User: A phenylalanine on a loop between two strands stands out at this site on dimethyladenosine transferase from Actinomycetes, and I have a 71-residue minibinder to go with it.

The target, possibly one domain of the protein: MKKCFVSVDRFIPVDAQKIFDLVATPTEHPRIDGSGTVQTSNVQGPERLSLGDTFSVDMKFGAKYRMTNTVVEIEEGRLIAWKPGGDYVWRYRFSPVEGGTVVTEEWDASSSKRCFMMRLLGFPRRNRRGITQTLARIHTIVAPH

The starting binder: EDEITARLIARAFRIAEKMAARNSKDSDDAEDIAELMSLLIKLASENERGGNPAIMYAIDYLLNKLFGFLQ

Co-folded model of the target and the binder:
């Protein structure tokens, strides 16, 4: 039983590599972000993510600050993970299956020293909602009807 | 509502910057920690209705700062 860990699966009838390419492109992140806010020109990073790359999202709401993410794990077409400035991990897994791909997005704060506080502030529930919306947006983008 | 939330975030960031600028521990740190915690709770409550990711990112950034001061 893991506290401060959220994992959501979605089947998408598209090859894993196509979905991976979308997620590995930082400038596409505002389109797929299920939590809602679009950062138009505020994403800085390489055109395509590789292990150890950083990419940043500039936030301007009440204050100005930059959230910098570092890619900590990548398996081409199968997995990509990054850490923001905290001690938790955002992770995507792309599992090929008959007819498409099972895409899994995870928010993994299971080893975070801030786990208790994040639970009190409602992060697991809100991240589940955001992940579910993100997966739906990815589905629409890569498999339009 | 968004204006009120933005002011709360600005206040929380000012407190965090003030705490980071201090060279010594004193009773002002305890008061600032309590106020920052109160602001984080209030911000989380406000975000229940809207789900604004900017608020969640701000809370995470500030929580990381607060955790560092609680060590």
């Amino acid at each position: 039983m893991k506290k401060c860990f959220v994992s959501v699966d979605r089947f998408i009838p598209v090859d894993a590599q196509k979905i991976f390419d979308l997620v590995a492109t930082p400038t596409e992140h505002p389109r797929i972000d299920g939590s809602g806010t679009v950062q138009t020109s505020n994403v800085q990073g390489p055109e395509r993510l590789s292990l150890g790359d950083t990419f940043s999202v500039d936030m301007k709401f009440g204050a100005k600050y930059r959230m910098t993410n570092t890619v900590v794990e990548i398996e081409e077409g199968r997995l990509i993970a990054w850490k923001p400035g905290g001690d938790y991990v955002w992770r995507y897994r792309f599992s090929p299956v008959e007819g498409g791909t099972v895409v899994t997005e995870e928010w993994d704060a299971s080893s975070s020293k801030r786990c208790f506080m994040m639970r009190l502030l409602g992060f697991p529930r809100r991240n589940r909602r955001g992940i579910t919306q993100t997966l739906a947006r990815i589905h629409t983008i890569v498999a339009p009807h | 509502e968004d204006e009120i939330t933005a002011r709360l975030i600005a206040r929380a960031f000012r407190i965090a910057e003030k705490m980071a600028a201090r060279n010594s521990k004193d009773s002002d740190d305890a008061e600032d920690i309590a106020e920052l915690m109160s602001l984080l709770i209030k911000l989380a409550s406000e975000n229940e209705r809207g789900g604004n990711p900017a608020i969640m990112y701000a809370i995470d950034y500030l929580l990381n700062k607060l955790f560092g001061f609680l060590q």

Expert: All structures and binding outcomes here are computed, and none is measured. The starting binder has no reliable predicted placement. Each design is compared with its parent, the best binder up to that point.

User: What does D60W/L63G do?

Expert: The design is inferior by the score, so the parent stays. In binder helix 3, an acid becomes a bulky aromatic and a leucine loses its side chain. Neither binder docks convincingly, so contacts cannot explain the difference.

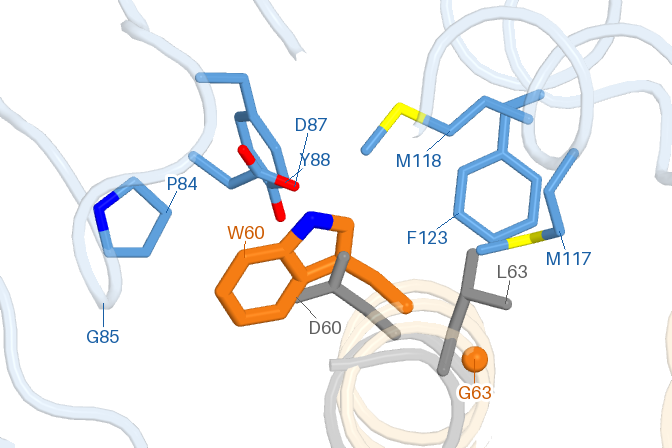
D60W/L63G near target Y88, M117 and F123, with old side chains gray, new ones orange and target residues blue. The close-ups each come from a single predicted structure, whose polar contacts are dashed; some don't hold up in repeat predictions, and the text doesn't count them.

User: And I41F/E48Q, in helix 2?

Expert: The modelled interface improves, and both mutations carry forward. A credible pose appears, with binder F41 against target L120 and L121. Binder Q48 hydrogen-bonds to the backbone of target G122, while its own backbone bonds to target R129. A broad ring plausibly suits the leucine patch, though either mutation could be responsible.

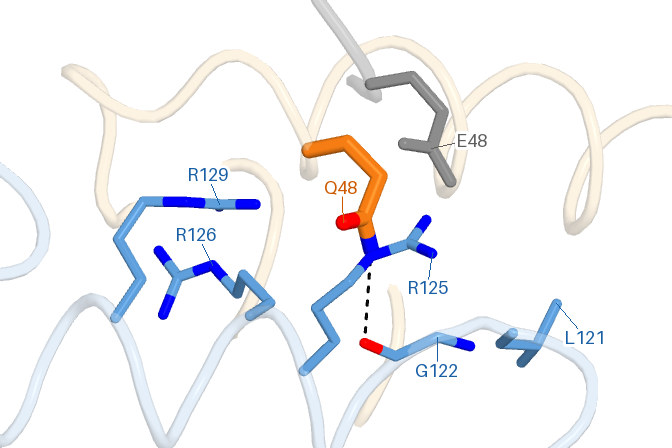
E48Q beside target L121, G122, R126 and R129.

User: How does F13V/P53K fare?

Expert: It is inferior by the score and is dropped. In helix 1, F13 covers target A63 and Y65, whereas valine reaches only A63. In helix 3, P53 rests on target V38; lysine instead meets target D33, W90 and T134 and forms a salt bridge with E105. The pose shifts, breaking hydrogen bonds from binder N47 and Q48, so the new contacts may not repay the losses.

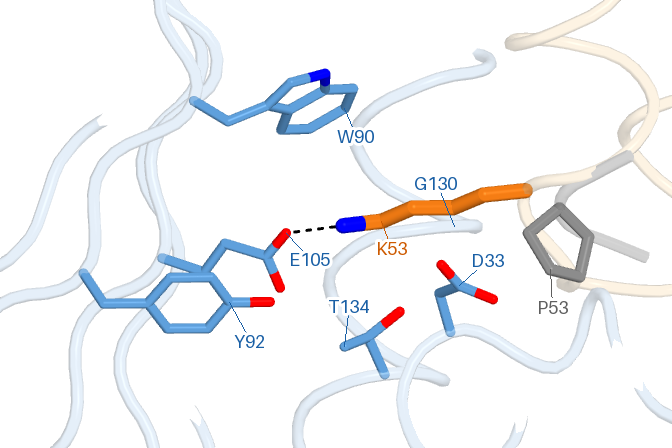
P53K with target D33, W90, E105 and T134, the old binder laid onto the new pose.

User: What about I9F?

Expert: The modelled interface deteriorates, and I9 stays. This helix 1 isoleucine lies against target F61, the loop phenylalanine, and G62. The mutant has no dependable pose, suggesting that a rigid ring fits poorly there.

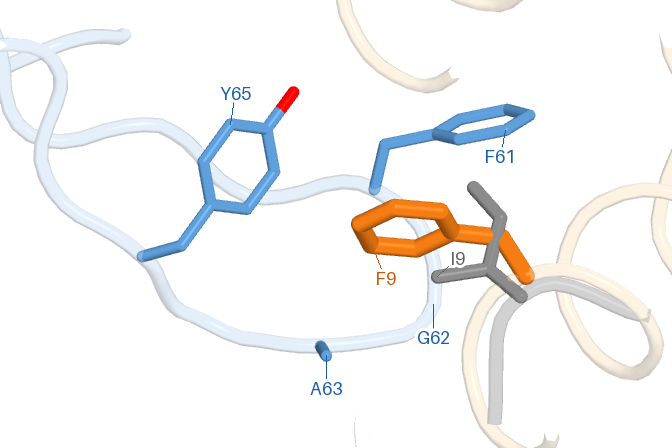
I9F beside target F61, G62, A63 and Y65.

User: What comes of L40Y/N64Y?

Expert: The design is far inferior by the score and is discarded. In the parent, L40 on helix 2 grazes target L121, and N64 on helix 3 hydrogen-bonds to target R114. With two tyrosines, the placement becomes uncertain. Added bulk may be the cause, at either position.

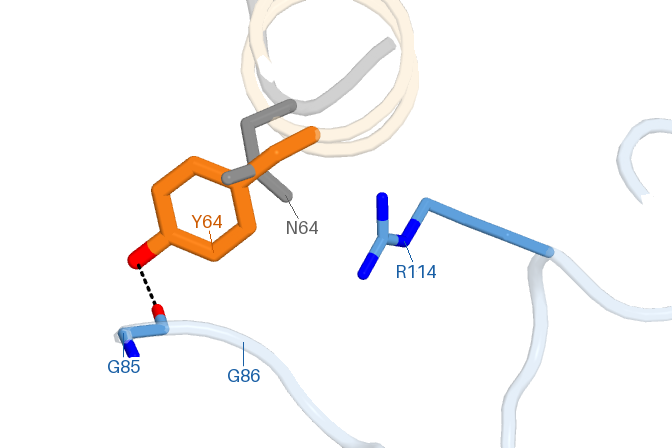
N64Y near target G85, G86 and R114.

User: Does D2R change anything?

Expert: The modelled interface deteriorates, so D2 remains. Either residue touches target F61, but the mutant loses distant hydrogen bonds to target R126 and G122. Aspartate often stabilizes the beginning of a helix, so the effect may be indirect.

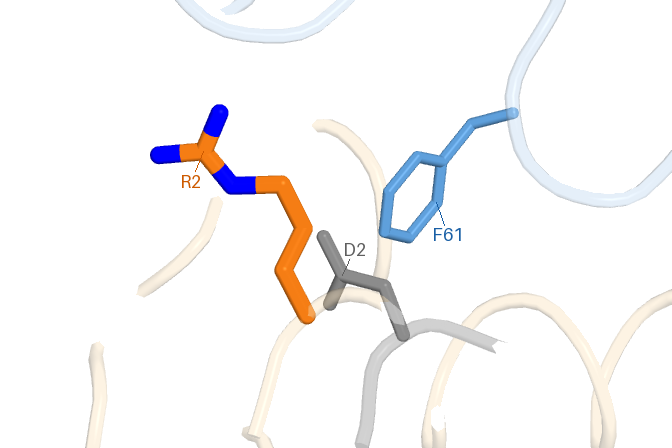
D2R next to target F61.

User: And A6K, further along helix 1?

Expert: This design is superior by the score and becomes the parent. Alanine touches only target F61, while lysine also reaches G62, although binder A10 loses its contact there. Lysine's long hydrocarbon stem probably helps cover the loop.

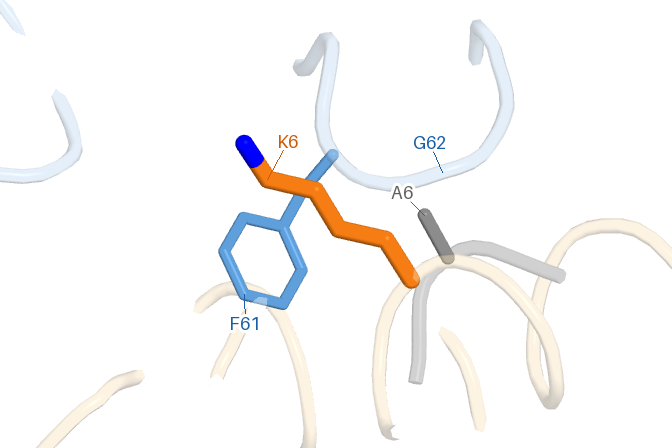
A6K with target F61 and G62.

User: What happens with Y57E in helix 3?

Expert: The modelled interface deteriorates, and the parent stands. Tyrosine lies against target M59 and M67. Glutamate keeps the M59 contact and forms a salt bridge with target R126. Other contacts appear, but binder D2 and T5 leave target F61. A charge may be poorly suited to these nonpolar methionines, even with a partner nearby.

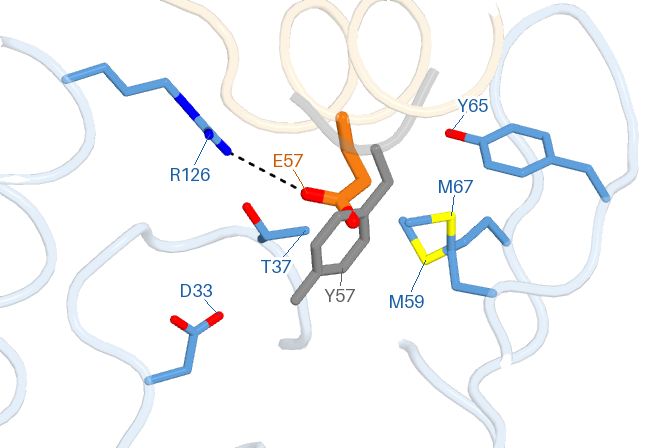
Y57E among target M59, M67 and R126.

User: How about T5S/M56W/Y57N?

Expert: The modelled interface improves, and all three are kept. In helix 3, M56 touches target W90 and F123, whereas tryptophan spans L121, F123 and R126. Binder N57 retains target M59 but not M67, and S5 in helix 1 gives up threonine's contact with target F61. The backbone hydrogen bond to target Y65 passes from binder A54 to A58. Tryptophan's broad face may suit the target helix, but its contribution is not isolated.

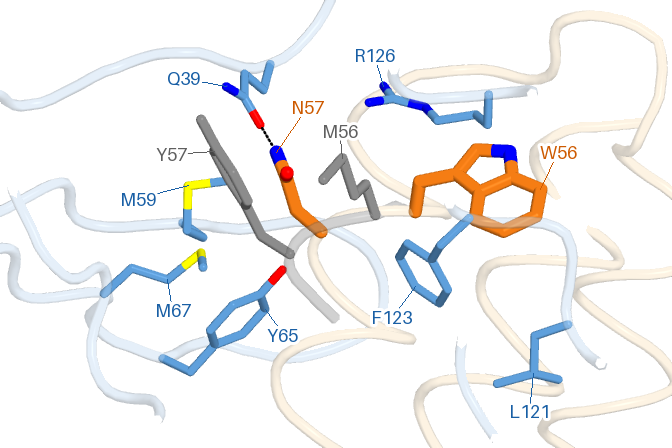
M56W/Y57N with target M59, M67, L121, F123 and R126.

User: What is the result of K6L/L40K/A54S?

Expert: The modelled interface deteriorates sharply, and none is kept. In the parent, K6 and helix 3's A54 both touch target F61, and L40 brushes target L121. The mutant has no trustworthy pose. Added polarity at 40 or 54 might disturb nonpolar packing, but losing K6 could matter too.

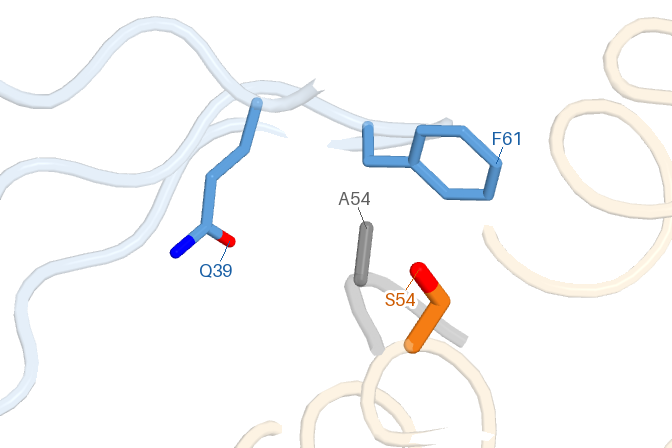
A54S near target Q39 and F61, the variant laid onto the earlier design's pose.

User: And N64G?

Expert: It is superior by the score and carries forward. In this parent, N64 hydrogen-bonds to the backbone of target G85 and leans on R114. Glycine only skims R114, and binder D60 loses contacts with target Y88 and R114. These losses do not explain the gain; relief of crowding is one possibility.

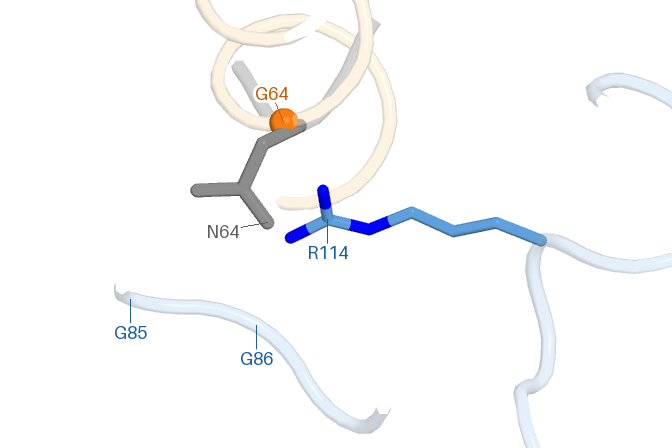
N64G beside target G85, G86 and R114.

User: What does M37I/N47A do in helix 2?

Expert: The modelled interface improves, giving a new parent. Binder M37 touches target M117, while N47 and both replacements have no persistent target contact. Elsewhere, binder S5 meets target F61, binder P53 meets target G36, and binder N57 hydrogen-bonds to target T37. The benefit looks indirect, perhaps through how the helices settle.

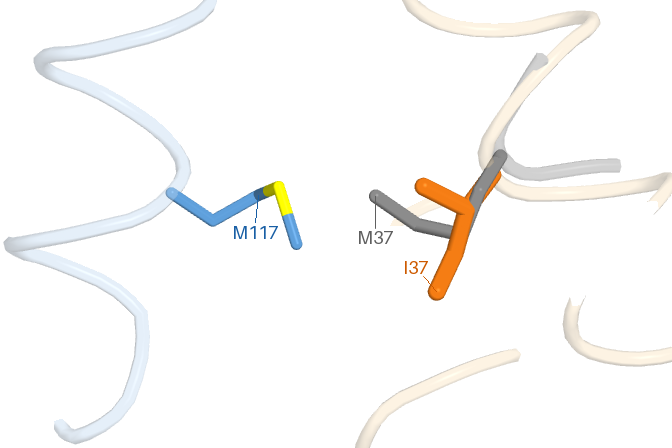
M37I next to target M117.

User: How does Q48E/A58K compare?

Expert: It is far inferior by the score, so the parent remains. Binder position 48 trades a hydrogen bond to the backbone of target L121 for a salt bridge with R129. In helix 3, the backbone of A58 bonds to target Y65; lysine instead lies against target F61 and Y65 and bonds to the A63 backbone. Binder A44, N57 and D60 lose contacts, though D60 gains others. Lysine may pry apart a close fit, but the two effects cannot be separated.

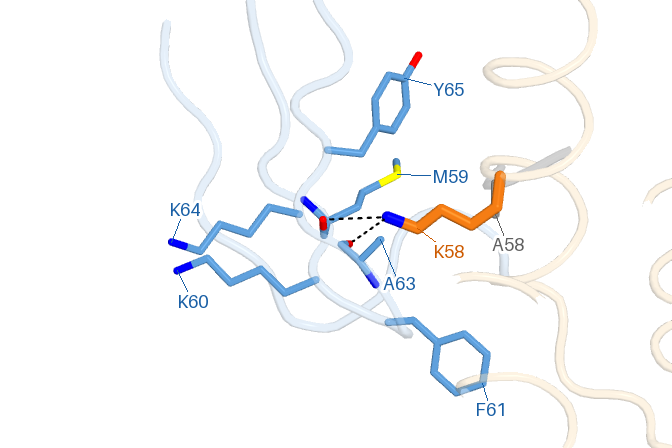
A58K among target F61, A63 and Y65.

User: What about A54Q?

Expert: The modelled interface is essentially unchanged, and A54 stays. Both side chains touch target F61, although the bond from binder N57 to target T37 disappears. The position seems to have room for a longer side chain.

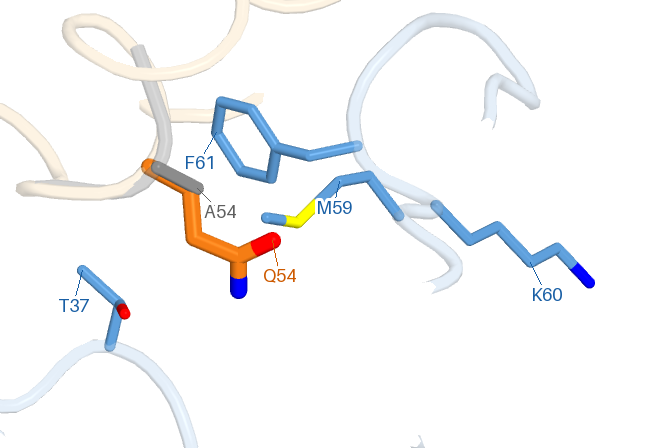
A54Q with target T37, M59 and F61.

User: And D2T?

Expert: The design is inferior by the score and is set aside. Threonine still touches target F61, but binder N57 and D60 part from target M67. As with arginine, the local contact survives, which fits an indirect role for aspartate.

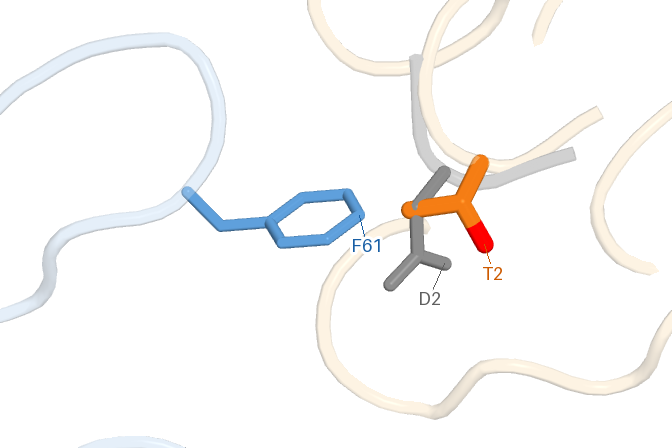
D2T beside target F61.

User: What does E1N/Q71D do at the chain's ends?

Expert: It is about level by the score, so the parent is retained. Neither residue at position 1 holds a target contact. Binder Q71 hydrogen-bonds to target K113, and aspartate makes that a salt bridge, which probably adds little at an exposed terminus.

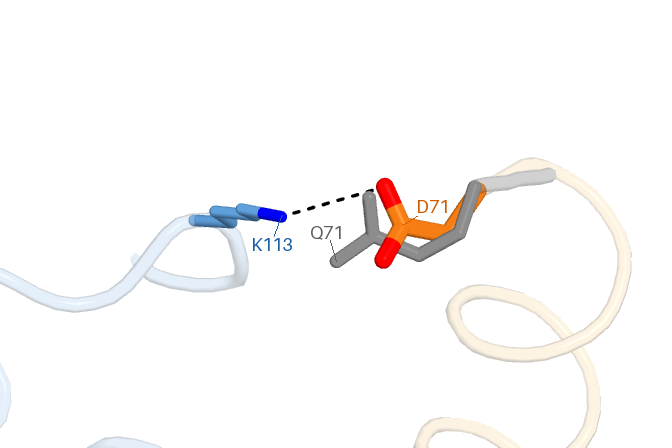
Q71D next to target K113.

User: Which design is best overall?

Expert: The one carrying T5S/A6K/M37I/I41F/N47A/E48Q/M56W/Y57N/N64G. It is far superior to the start by the score, and its interface is predicted with confidence.

Its sequence: EDEISKRLIARAFRIAEKMAARNSKDSDDAEDIAELISLLFKLASEAQRGGNPAIWNAIDYLLGKLFGFLQ

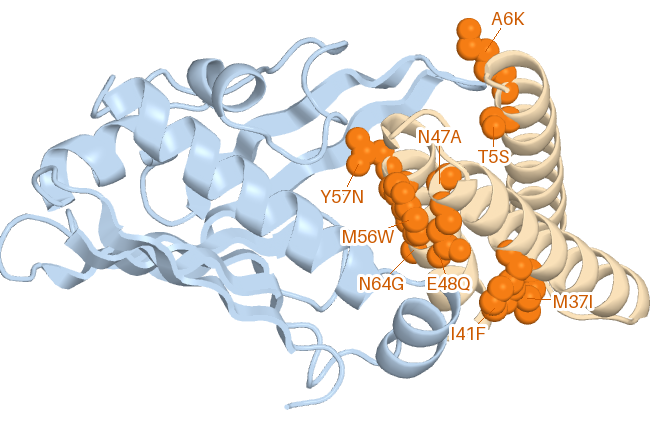
The whole final complex, target pale blue and binder pale orange, with side chains that differ from the start as orange spheres.

User: So what does this target want from a binder?

Expert: The predictions favor covering two largely nonpolar patches. Target F61 through Y65 takes binder helix 1, with aspartate at 2, lysine at 6, isoleucine at 9 and phenylalanine at 13, joined by A54 and Y61 from helix 3. Target M117, L120, L121 and F123 take large hydrophobic side chains: binder F41 and W56, each introduced alongside other mutations, plus I59, L63 and F67.

Around these patches, the models favor neutral amides at binder 48 and 57, bonding to the target L121 backbone and T37, with binder D60 bonding to target Y88. Small residues suit binder 58 and 64.

The predictions argue against phenylalanine at binder 9, glutamate at 57 and replacing D2. With less certainty, because the mutations come in groups, they also disfavor bulk at 58 or 64, an acid at 48 and replacing L40. No design whose mutation adds a salt bridge surpasses its parent, so fit appears to matter more than charge pairing for predicted binding.